# Reshaping a minibinder for a bacterial antidote protein, one step at a time

The target is an addiction module antidote protein from Pseudomonadota, the kind of protein that keeps a partner toxin in check. The binder is a 90-residue minibinder. Each step tries one or more replacements on the current lead, the best-ranked design so far.

Target sequence: MSEQHSPFDSAGLDSLDAIADCLADAFEDGDGAVVGAALKAVSQAPGLGALAAAVGVPREQLGAALASGEFDLDLTLEIMKVVDLHMSGGRSGD

Starting binder: NPEAAEEAEEERLAEEVARLLFRRLPRMKPAAALAILQIAGPRGGARVFTALHRLSAGGSPAYERLVRYLRRHPERMSPELRAAFERLVQ

Co-folded model of the target and the binder:
Amino acid sequence: MSEQHSPFDSAGLDSLDAIADCLADAFEDGDGAVVGAALKAVSQAPGLGALAAAVGVPREQLGAALASGEFDLDLTLEIMKVVDLHMSGGRSGD
Amino acid sequence: NPEAAEEAEEERLAEEVARLLFRRLPRMKPAAALAILQIAGPRGGARVFTALHRLSAGGSPAYERLVRYLRRHPERMSPELRAAFERLVQ
């Protein structure tokens, strides 16, 4: 990424890949506050609809869950599956 | 029995979440792992932690780091997660 954006900048979260990268970064390096802020930023993101399609949940329901920061197990699993592709990248040495 | 079926499904989901979390735990800060347990809700997080404990039976330095973190910060656990922690690792 050529720009240095805060994880709290929703405007840059305009695709599934951007959202997954944001959440992956938060899940790997963040603390509880960083994770919560990332979830809230995603809840306001232009790409929210893409995430909703990927996890199989209505967009408004997903947005509310992300804003609250608390999910059921089913949504938690689906979010982690989306993020897992970005966390597990397959790169050695990193 | 619908209640038993629902609990079995929740246990299955918790095991799936725990497998993904366990795989990533070595790369995660303990505080981030706790945040995921909290995202899953009080009962969900306790179920995930229980499954994570079972997955760590063969030894997991990352799981042990998480346990040390939780032991130092009991106030950050939900009552349900704390009960599971006390039962399993105390």
């Amino acid at each position: 990424m050529s720009e240095q954006h805060s994880p709290f900048d929703s405007a840059g979260l305009d695709s599934l890949d951007a959202i997954a990268d944001c959440l992956a970064d938060a899940f790997e390096d963040g603390d509880g506050a960083v994770v919560g802020a990332a979830l809230k930023a995603v809840s306001q993101a232009p790409g929210l609809g893409a995430l909703a399609a990927a996890v199989g949940v209505p967009r408004e329901q997903l947005g509310a869950a992300l804003a609250s920061g608390e999910f059921d197990l089913d949504l938690t699993l689906e979010i982690m599956k989306v993020v897992d592709l970005h966390m597990s990248g397959g790169r050695s040495g990193d | 029995n619908p209640e038993a079926a629902e609990e079995a499904e929740e246990e299955r989901l918790a095991e799936e979440v725990a497998r993904l979390l366990f795989r990533r735990l070595p790369r995660m800060k303990p505080a981030a792992a706790l945040a995921i347990l909290q995202i899953a809700g009080p009962r969900g997080g306790a179920r995930v932690f229980t499954a994570l404990h079972r997955l760590s039976a063969g030894g997991s330095p990352a799981y042990e780091r998480l346990v040390r973190y939780l032991r130092r910060h009991p106030e950050r656990m939900s009552p349900e997660l704390r009960a599971a922690f006390e039962r399993l690792v105390q």

The structures and the rankings here both come from computation, and nobody has yet tested any of these effects at the bench.

The site on the target mixes greasy and acidic residues. F27, V35, L39, F71, L73, L77, M80, V83 and M87 offer hydrophobic surface, while E28, D29, D31, E70, D74 and D84 bring negative charge. K81 is a positive exception.

The starting binder meets this surface with two helices and the loop between them. On helix 1, L13 packs against target L73 and D74, V17 against T76 and L77, and L20 against M80, K81 and D84. R23 and R24 both form salt bridges with target D84. In the loop, M28 covers target F27, and the side chain of K29 hydrogen-bonds to the backbone of target D29. On helix 2, A35 touches target V35, I36 reaches F27 and M80, and I39 packs on L39 and F71 while its backbone hydrogen-bonds to that of F71.

## A14E and R24K

This step puts glutamate at 14 and lysine at 24, both on helix 1. The pair is predicted to be harmful, so the starting design remains the current lead. A14 only grazes target L73, whereas E14 packs against it. K24 keeps the salt bridge with target D84 and the contact with M87. One possible cost is the new charge against greasy L73, but the two replacements were not separated.

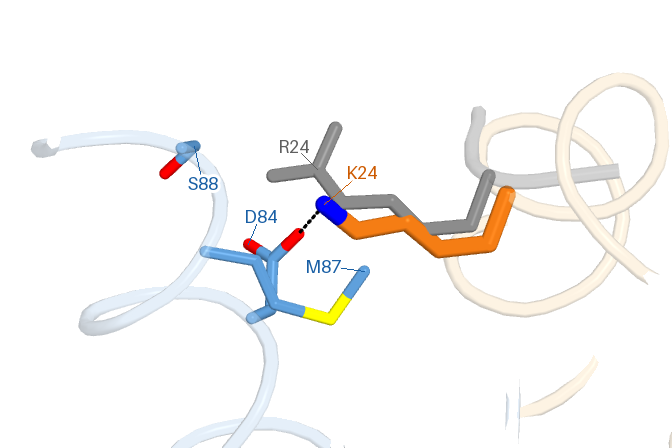
Close-up of R24K in the binder (old side chain gray, new one orange) with target residues D84, M87 and S88 in blue. Throughout, dashed lines are the polar contacts of just the one model drawn; the text goes by what most predictions agree on, which may be fewer bonds.

## A31P

A31 sits at the start of the binder's helix 2, against target D31. Replacing it with proline is predicted to be neutral, and the current lead is unchanged. P31 still packs on D31, and nearby A40 settles a little more firmly on target T76. Both side chains are small and nonpolar, which probably explains why so little changes.

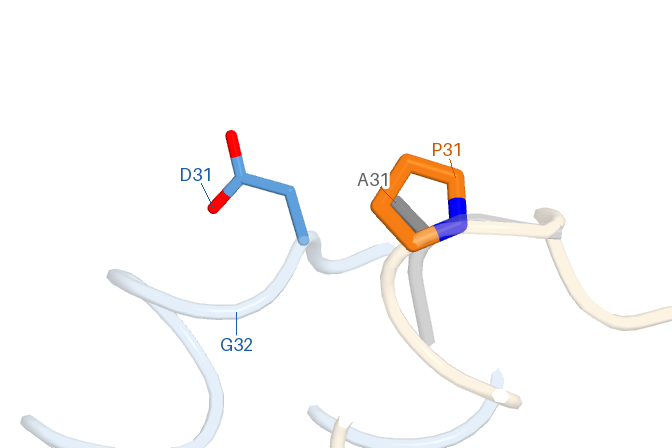
Close-up of A31P in the binder, with target residues D31 and G32.

## A40L

Here a small alanine on helix 2 becomes a leucine. The new design ranks lower than the current lead, which stays in place. A40 lightly touches target F71, L73 and T76; L40 packs properly on L73 and T76. Elsewhere, V17 loses its contact with T76, and K29 loses its hydrogen bond to the backbone of D29. The added bulk may gain its own contacts at its neighbors' expense.

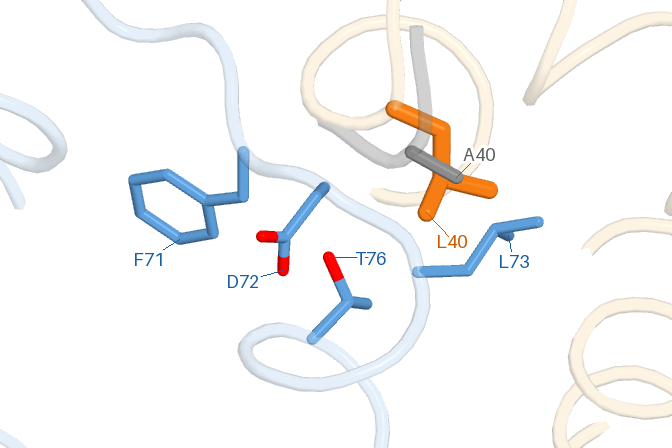
Close-up of A40L in the binder, with target residues F71, D72, L73 and T76.

## L13F and A35L

Two hydrophobic side chains grow at once, L13 on helix 1 and A35 on helix 2. Together they are predicted to be strongly deleterious, and the starting design is still the current lead. Yet the contacts increase: F13 adds target L77 to L73 and D74, and L35 adds G32 to V35. The contacts therefore don't explain the large drop, nor do they show which replacement causes it.

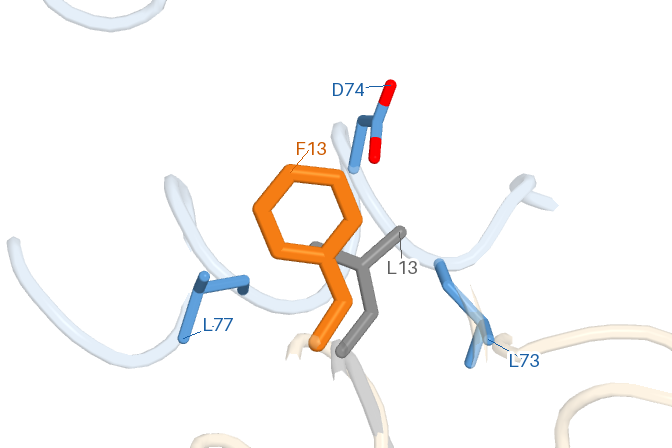
Close-up of L13F in the binder, with target residues L73, D74 and L77.

## A32V, A35G, G41A and P42A

This step changes two helix 2 positions, A32 and A35, along with G41 in the following loop and P42 at the start of helix 3. The combination is a far poorer predicted binder, so none of it is carried forward. V32 gains packing on target F27, and the backbone of A41 pairs with that of F71. Against that, G35 no longer holds target V35, K29 loses its packing on D29, and A31 loses D31. Glycine has no side chain to cover V35, which may be part of the cost.

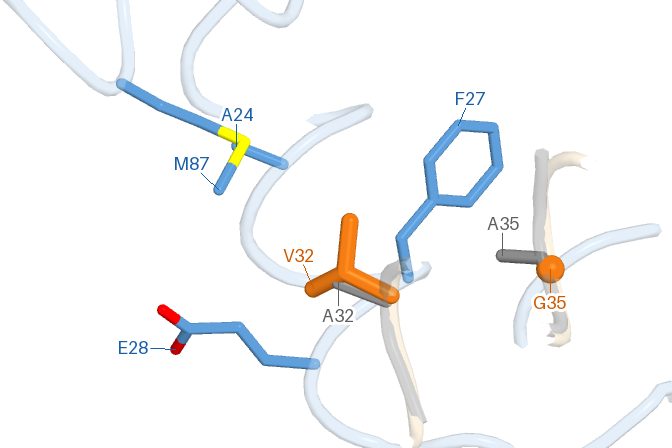
Close-up of A32V and A35G, with the old binder laid onto the new pose and target residues A24, F27, E28 and M87.

## R24M and I39L

R24 on helix 1 becomes methionine, and I39 on helix 2 becomes leucine. The pair is predicted to be beneficial, and this design becomes the current lead. R24 had a salt bridge with target D84 and a contact with M87; M24 gives up the salt bridge and packs on M80 and M87. L39 keeps I39's contacts and its backbone hydrogen bond with F71, and adds G69. V17 also reaches M80. A plausible reason is that an uncharged, flexible side chain at 24 suits the two target methionines, though the share owed to L39 is unknown.

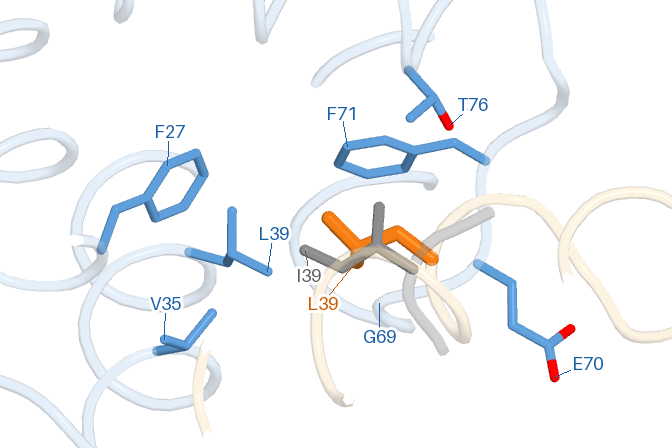
Close-up of I39L in the binder, with target residues F27, V35, L39, G69, E70, F71 and T76.

## G44V

G44 lies on helix 3, just brushing target L73. Its replacement by valine ranks far lower, and the current lead keeps its glycine. V44 does pack on L73, and M24 picks up F27. But on helix 1, L13 loses D74 and A14 loses L73. The likeliest reading is that there is little room here for a side chain, so that V44 disturbs the neighboring helix.

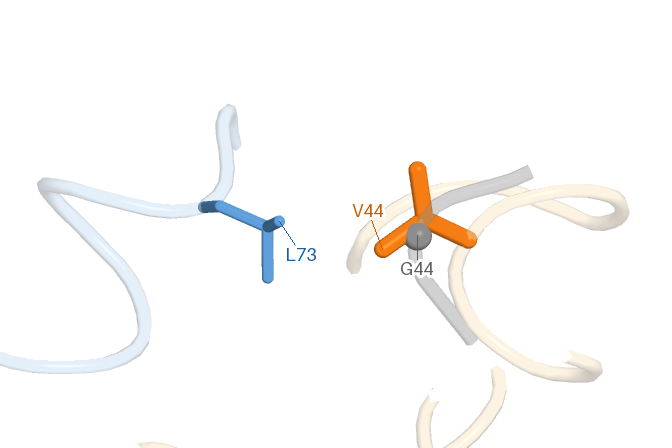
Close-up of G44V in the binder, with target residue L73.

## M28E

This step swaps the loop's greasy M28 for a glutamate. The change is predicted to be harmful, and the current lead stands. E28 of the binder still packs on target F27, but L21 loses M80, and R27 loses its hydrogen bond to the backbone of M87. The target carries its own acids, E28 and D29, close by, so a further negative charge is probably unwelcome.

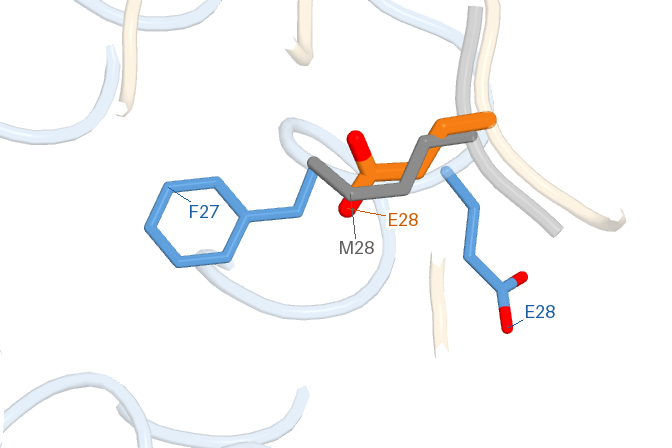
Close-up of M28E in the binder, with target residues F27 and E28.

## K29N

K29, also in the loop, is replaced by the shorter, uncharged asparagine. Predicted binding is about the same, and the current lead retains K29. The lysine's packing on target D29 and its hydrogen bond to that residue's backbone both go. In their place, the backbone of N29 pairs with that of target E28, and M24 gains F27 and D84. These gains may offset the losses.

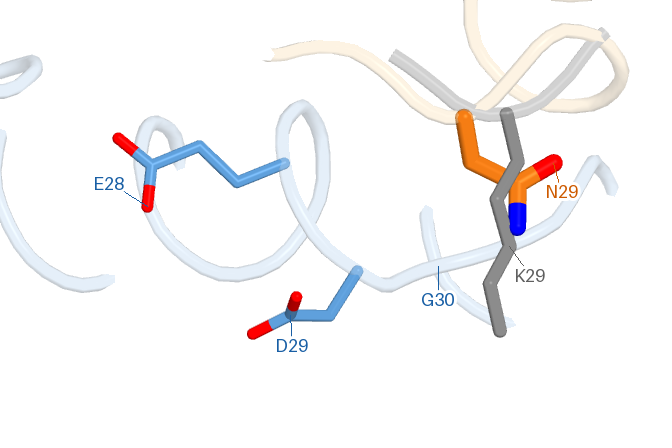
Close-up of K29N in the binder, with target residues E28, D29 and G30.

## A35K

Position 35 on helix 2 now receives a lysine. This is a better predicted binder, and K35 joins the current lead. A35 packs only on target V35; K35 covers both G32 and V35, while M24 gains V83 and D84. Lysine's long carbon chain can cover a hydrophobic patch while its charged end stays in water, which is a reasonable explanation for the gain.

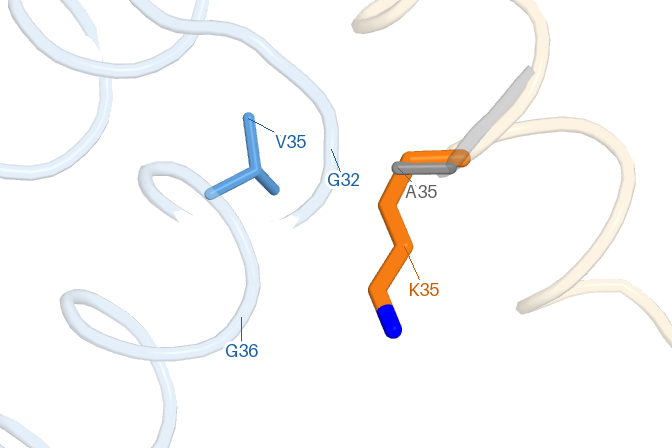
Close-up of A35K in the binder, with target residues G32, V35 and G36.

## A5E and S56A

Both replacements lie away from the interface, at 5 on helix 1 and 56 on helix 3. They are predicted to be harmless but no help, and the current lead is unchanged. Neither position touches the target before or after. Small shifts appear elsewhere: A32 gains D31, while M28 loses F27 and K29 loses its packing on D29. The distance of both sites from the target fits the flat result.

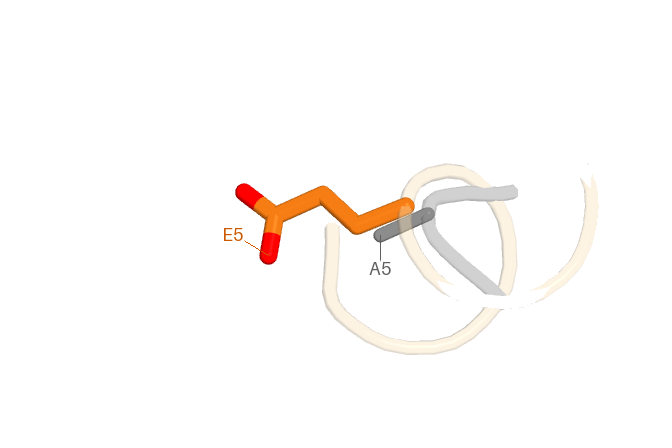
Close-up of A5E in the binder, where no target residue lies near enough to be drawn.

## E10N, M24K, A32H and G44I

Four positions change together: E10 and M24 on helix 1, A32 on helix 2 and G44 on helix 3. The result is predicted to be severely deleterious, and nothing is kept. In the current lead, M24 packs on target M80, V83, D84 and M87, while the other three only graze the surface. The model finds no placement for the new design that can be trusted, so its contacts cannot explain the fall or single out a culprit.

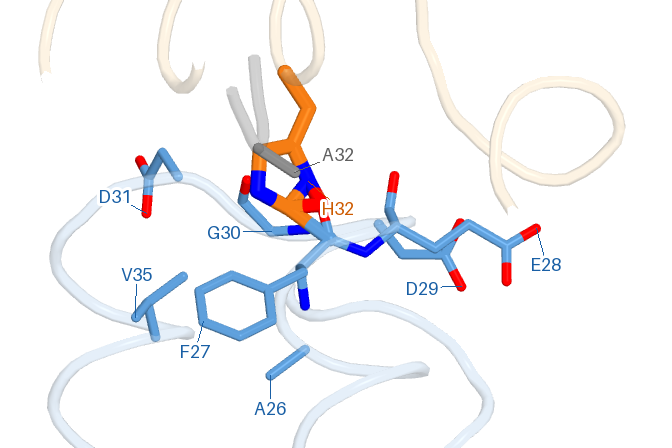
Close-up of A32H in the binder, with target residues A26, F27, E28, D29, G30, D31 and V35.

## E6R, Q38D, R47L and V48I

This set spans E6 on helix 1, Q38 on helix 2, and R47 and V48 on helix 3. It ranks higher, and all four replacements enter the current lead. I48 packs on target L73, which V48 barely reached, and L47 now comes near the same leucine. D38 grazes G69, and R6 touches nothing. E10 gains L73, while K29 loses its packing on D29. More hydrophobic surface around L73 may help, but the four effects cannot be told apart.

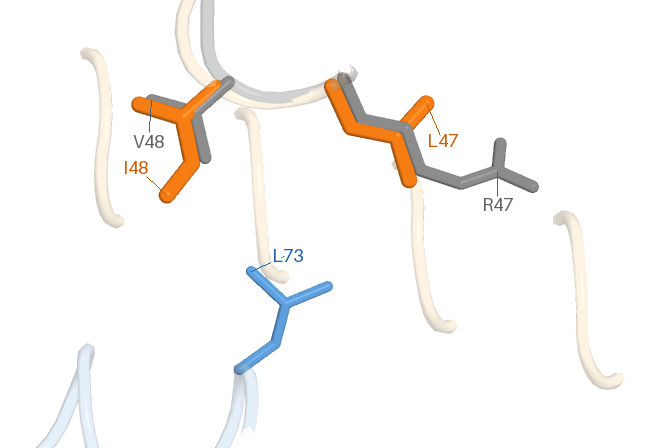
Close-up of V48I and R47L in the binder, with target residue L73.

## K29H and I36Y

The loop lysine becomes histidine, and I36 on helix 2 becomes tyrosine. The pair is predicted to be deleterious, so the current lead keeps K29 and I36. H29 packs on target G30 but lacks K29's hydrogen bond to the backbone of D29. Y36 holds on to F27 and M80, yet V17 and L21 both lose M80, and L13 loses D74. The bulkier tyrosine may be crowding its neighbors, although H29 could share the blame.

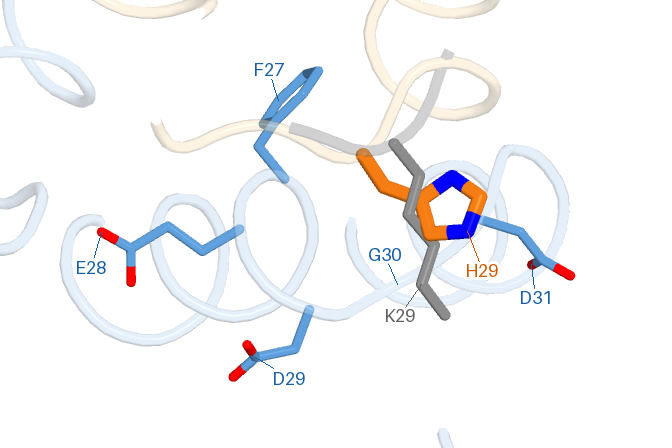
Close-up of K29H in the binder, with target residues F27, E28, D29, G30 and D31.

## R23N

R23 on helix 1 forms a salt bridge with target D84. Exchanging it for asparagine is predicted to be neutral, and R23 remains in the current lead. N23 makes no steady contact with the target, and M28 loses F27 as well. The salt bridge seems to add little overall, perhaps because it sits in water, where charges are well satisfied without a partner.

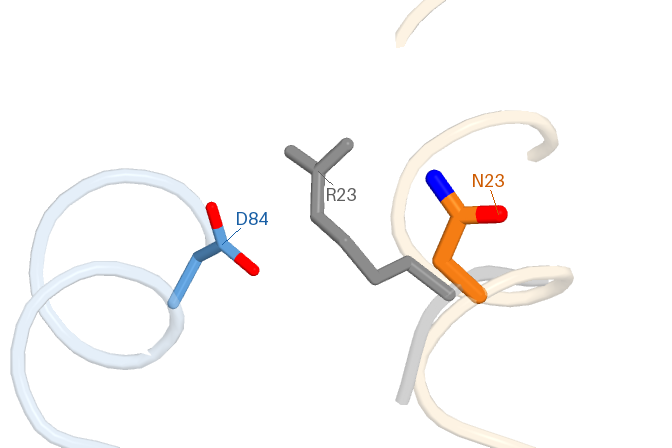
Close-up of R23N in the binder, with target residue D84.

## E10K and V17L

Two helix 1 positions change, with lysine at 10 and leucine at 17. This is a poorer predicted binder, and the current lead is retained. K10 still packs on target L73. L17 keeps T76 and L77 but loses M80, as does L21. E16 gains a salt bridge with K81, and K29 packs on D29 again. The weaker hold on M80 may outweigh these polar gains, but the two replacements remain entangled.

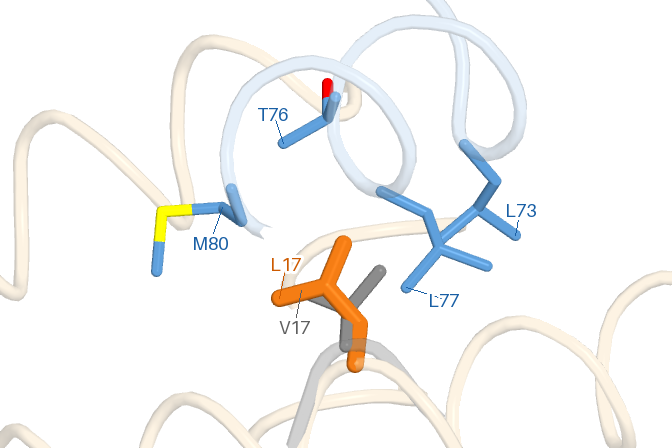
Close-up of V17L in the binder, with target residues L73, T76, L77 and M80.

## E10L, L20F, I36Y and L39M

Four contact positions become different hydrophobic residues, two on helix 1 and two on helix 2. The set is predicted to be far worse, and none of it is adopted. L10 and Y36 keep their predecessors' contacts, F20 adds L77, and M39 trades G69 for F27. Meanwhile L13 loses D74, A14 loses L73 and L21 loses M80. Larger aromatic rings may upset the packing around them, but no single replacement can be held responsible.

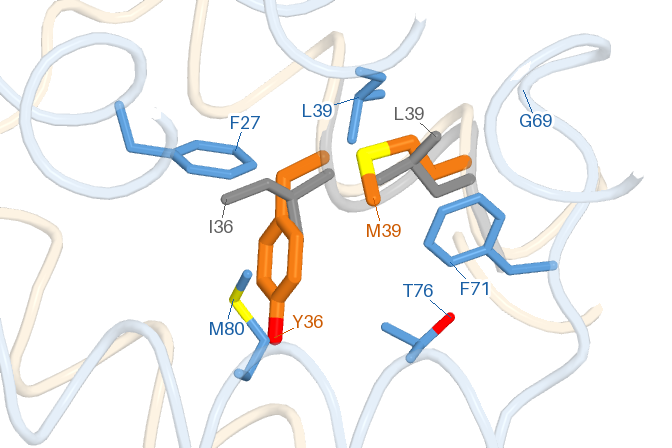
Close-up of L39M and I36Y in the binder, with target residues F27, L39, G69, F71, T76 and M80.

## The best design

The overall best is the design that carries R24M, I39L, A35K, E6R, Q38D, R47L and V48I. It is predicted to be a far better binder than the starting design, and its modelled interface is confident.

Best binder: NPEAAREAEEERLAEEVARLLFRMLPRMKPAAALKILDLAGPRGGALIFTALHRLSAGGSPAYERLVRYLRRHPERMSPELRAAFERLVQ

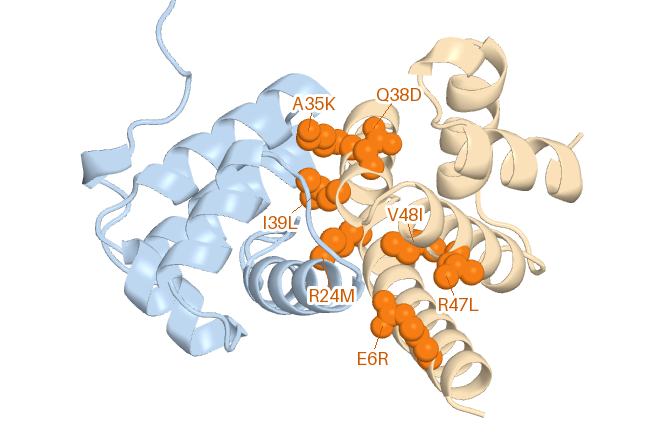
The whole complex, with the target in pale blue, the binder in pale orange and the side chains that differ from the start as orange spheres.

## What this target wants from a binder

The predictions favor a greasy helix 1. L13, V17, L20, L21 and M24 line up along target L73, L77, M80, V83 and M87, and they do best with medium-sized aliphatic side chains or methionine. At 24, methionine appears to serve better than a charged residue that pairs with D84, though it was never tested alone. The salt bridge from R23 looks dispensable.

On helix 2, position 35 gives the clearest lesson: lysine, tried alone, is favored over alanine across target G32 and V35. Leucine and glycine there appear only in combinations that fail. I36 and L39 cover F27, M80, L39 and F71, and both designs with tyrosine at 36 rank lower, each alongside other changes.

In the loop, keep M28 over target F27 and avoid an acid there, near the target's own. Position 29 tolerates asparagine, so the lysine is useful rather than essential.

Around target L73, modest additions from helix 3 such as I48 may help, but G44 should stay small: valine alone is costly. More contact is not better in itself. A40L and G44V both gain contacts of their own and still rank lower, so a new side chain has to fit without costing its neighbors their hold.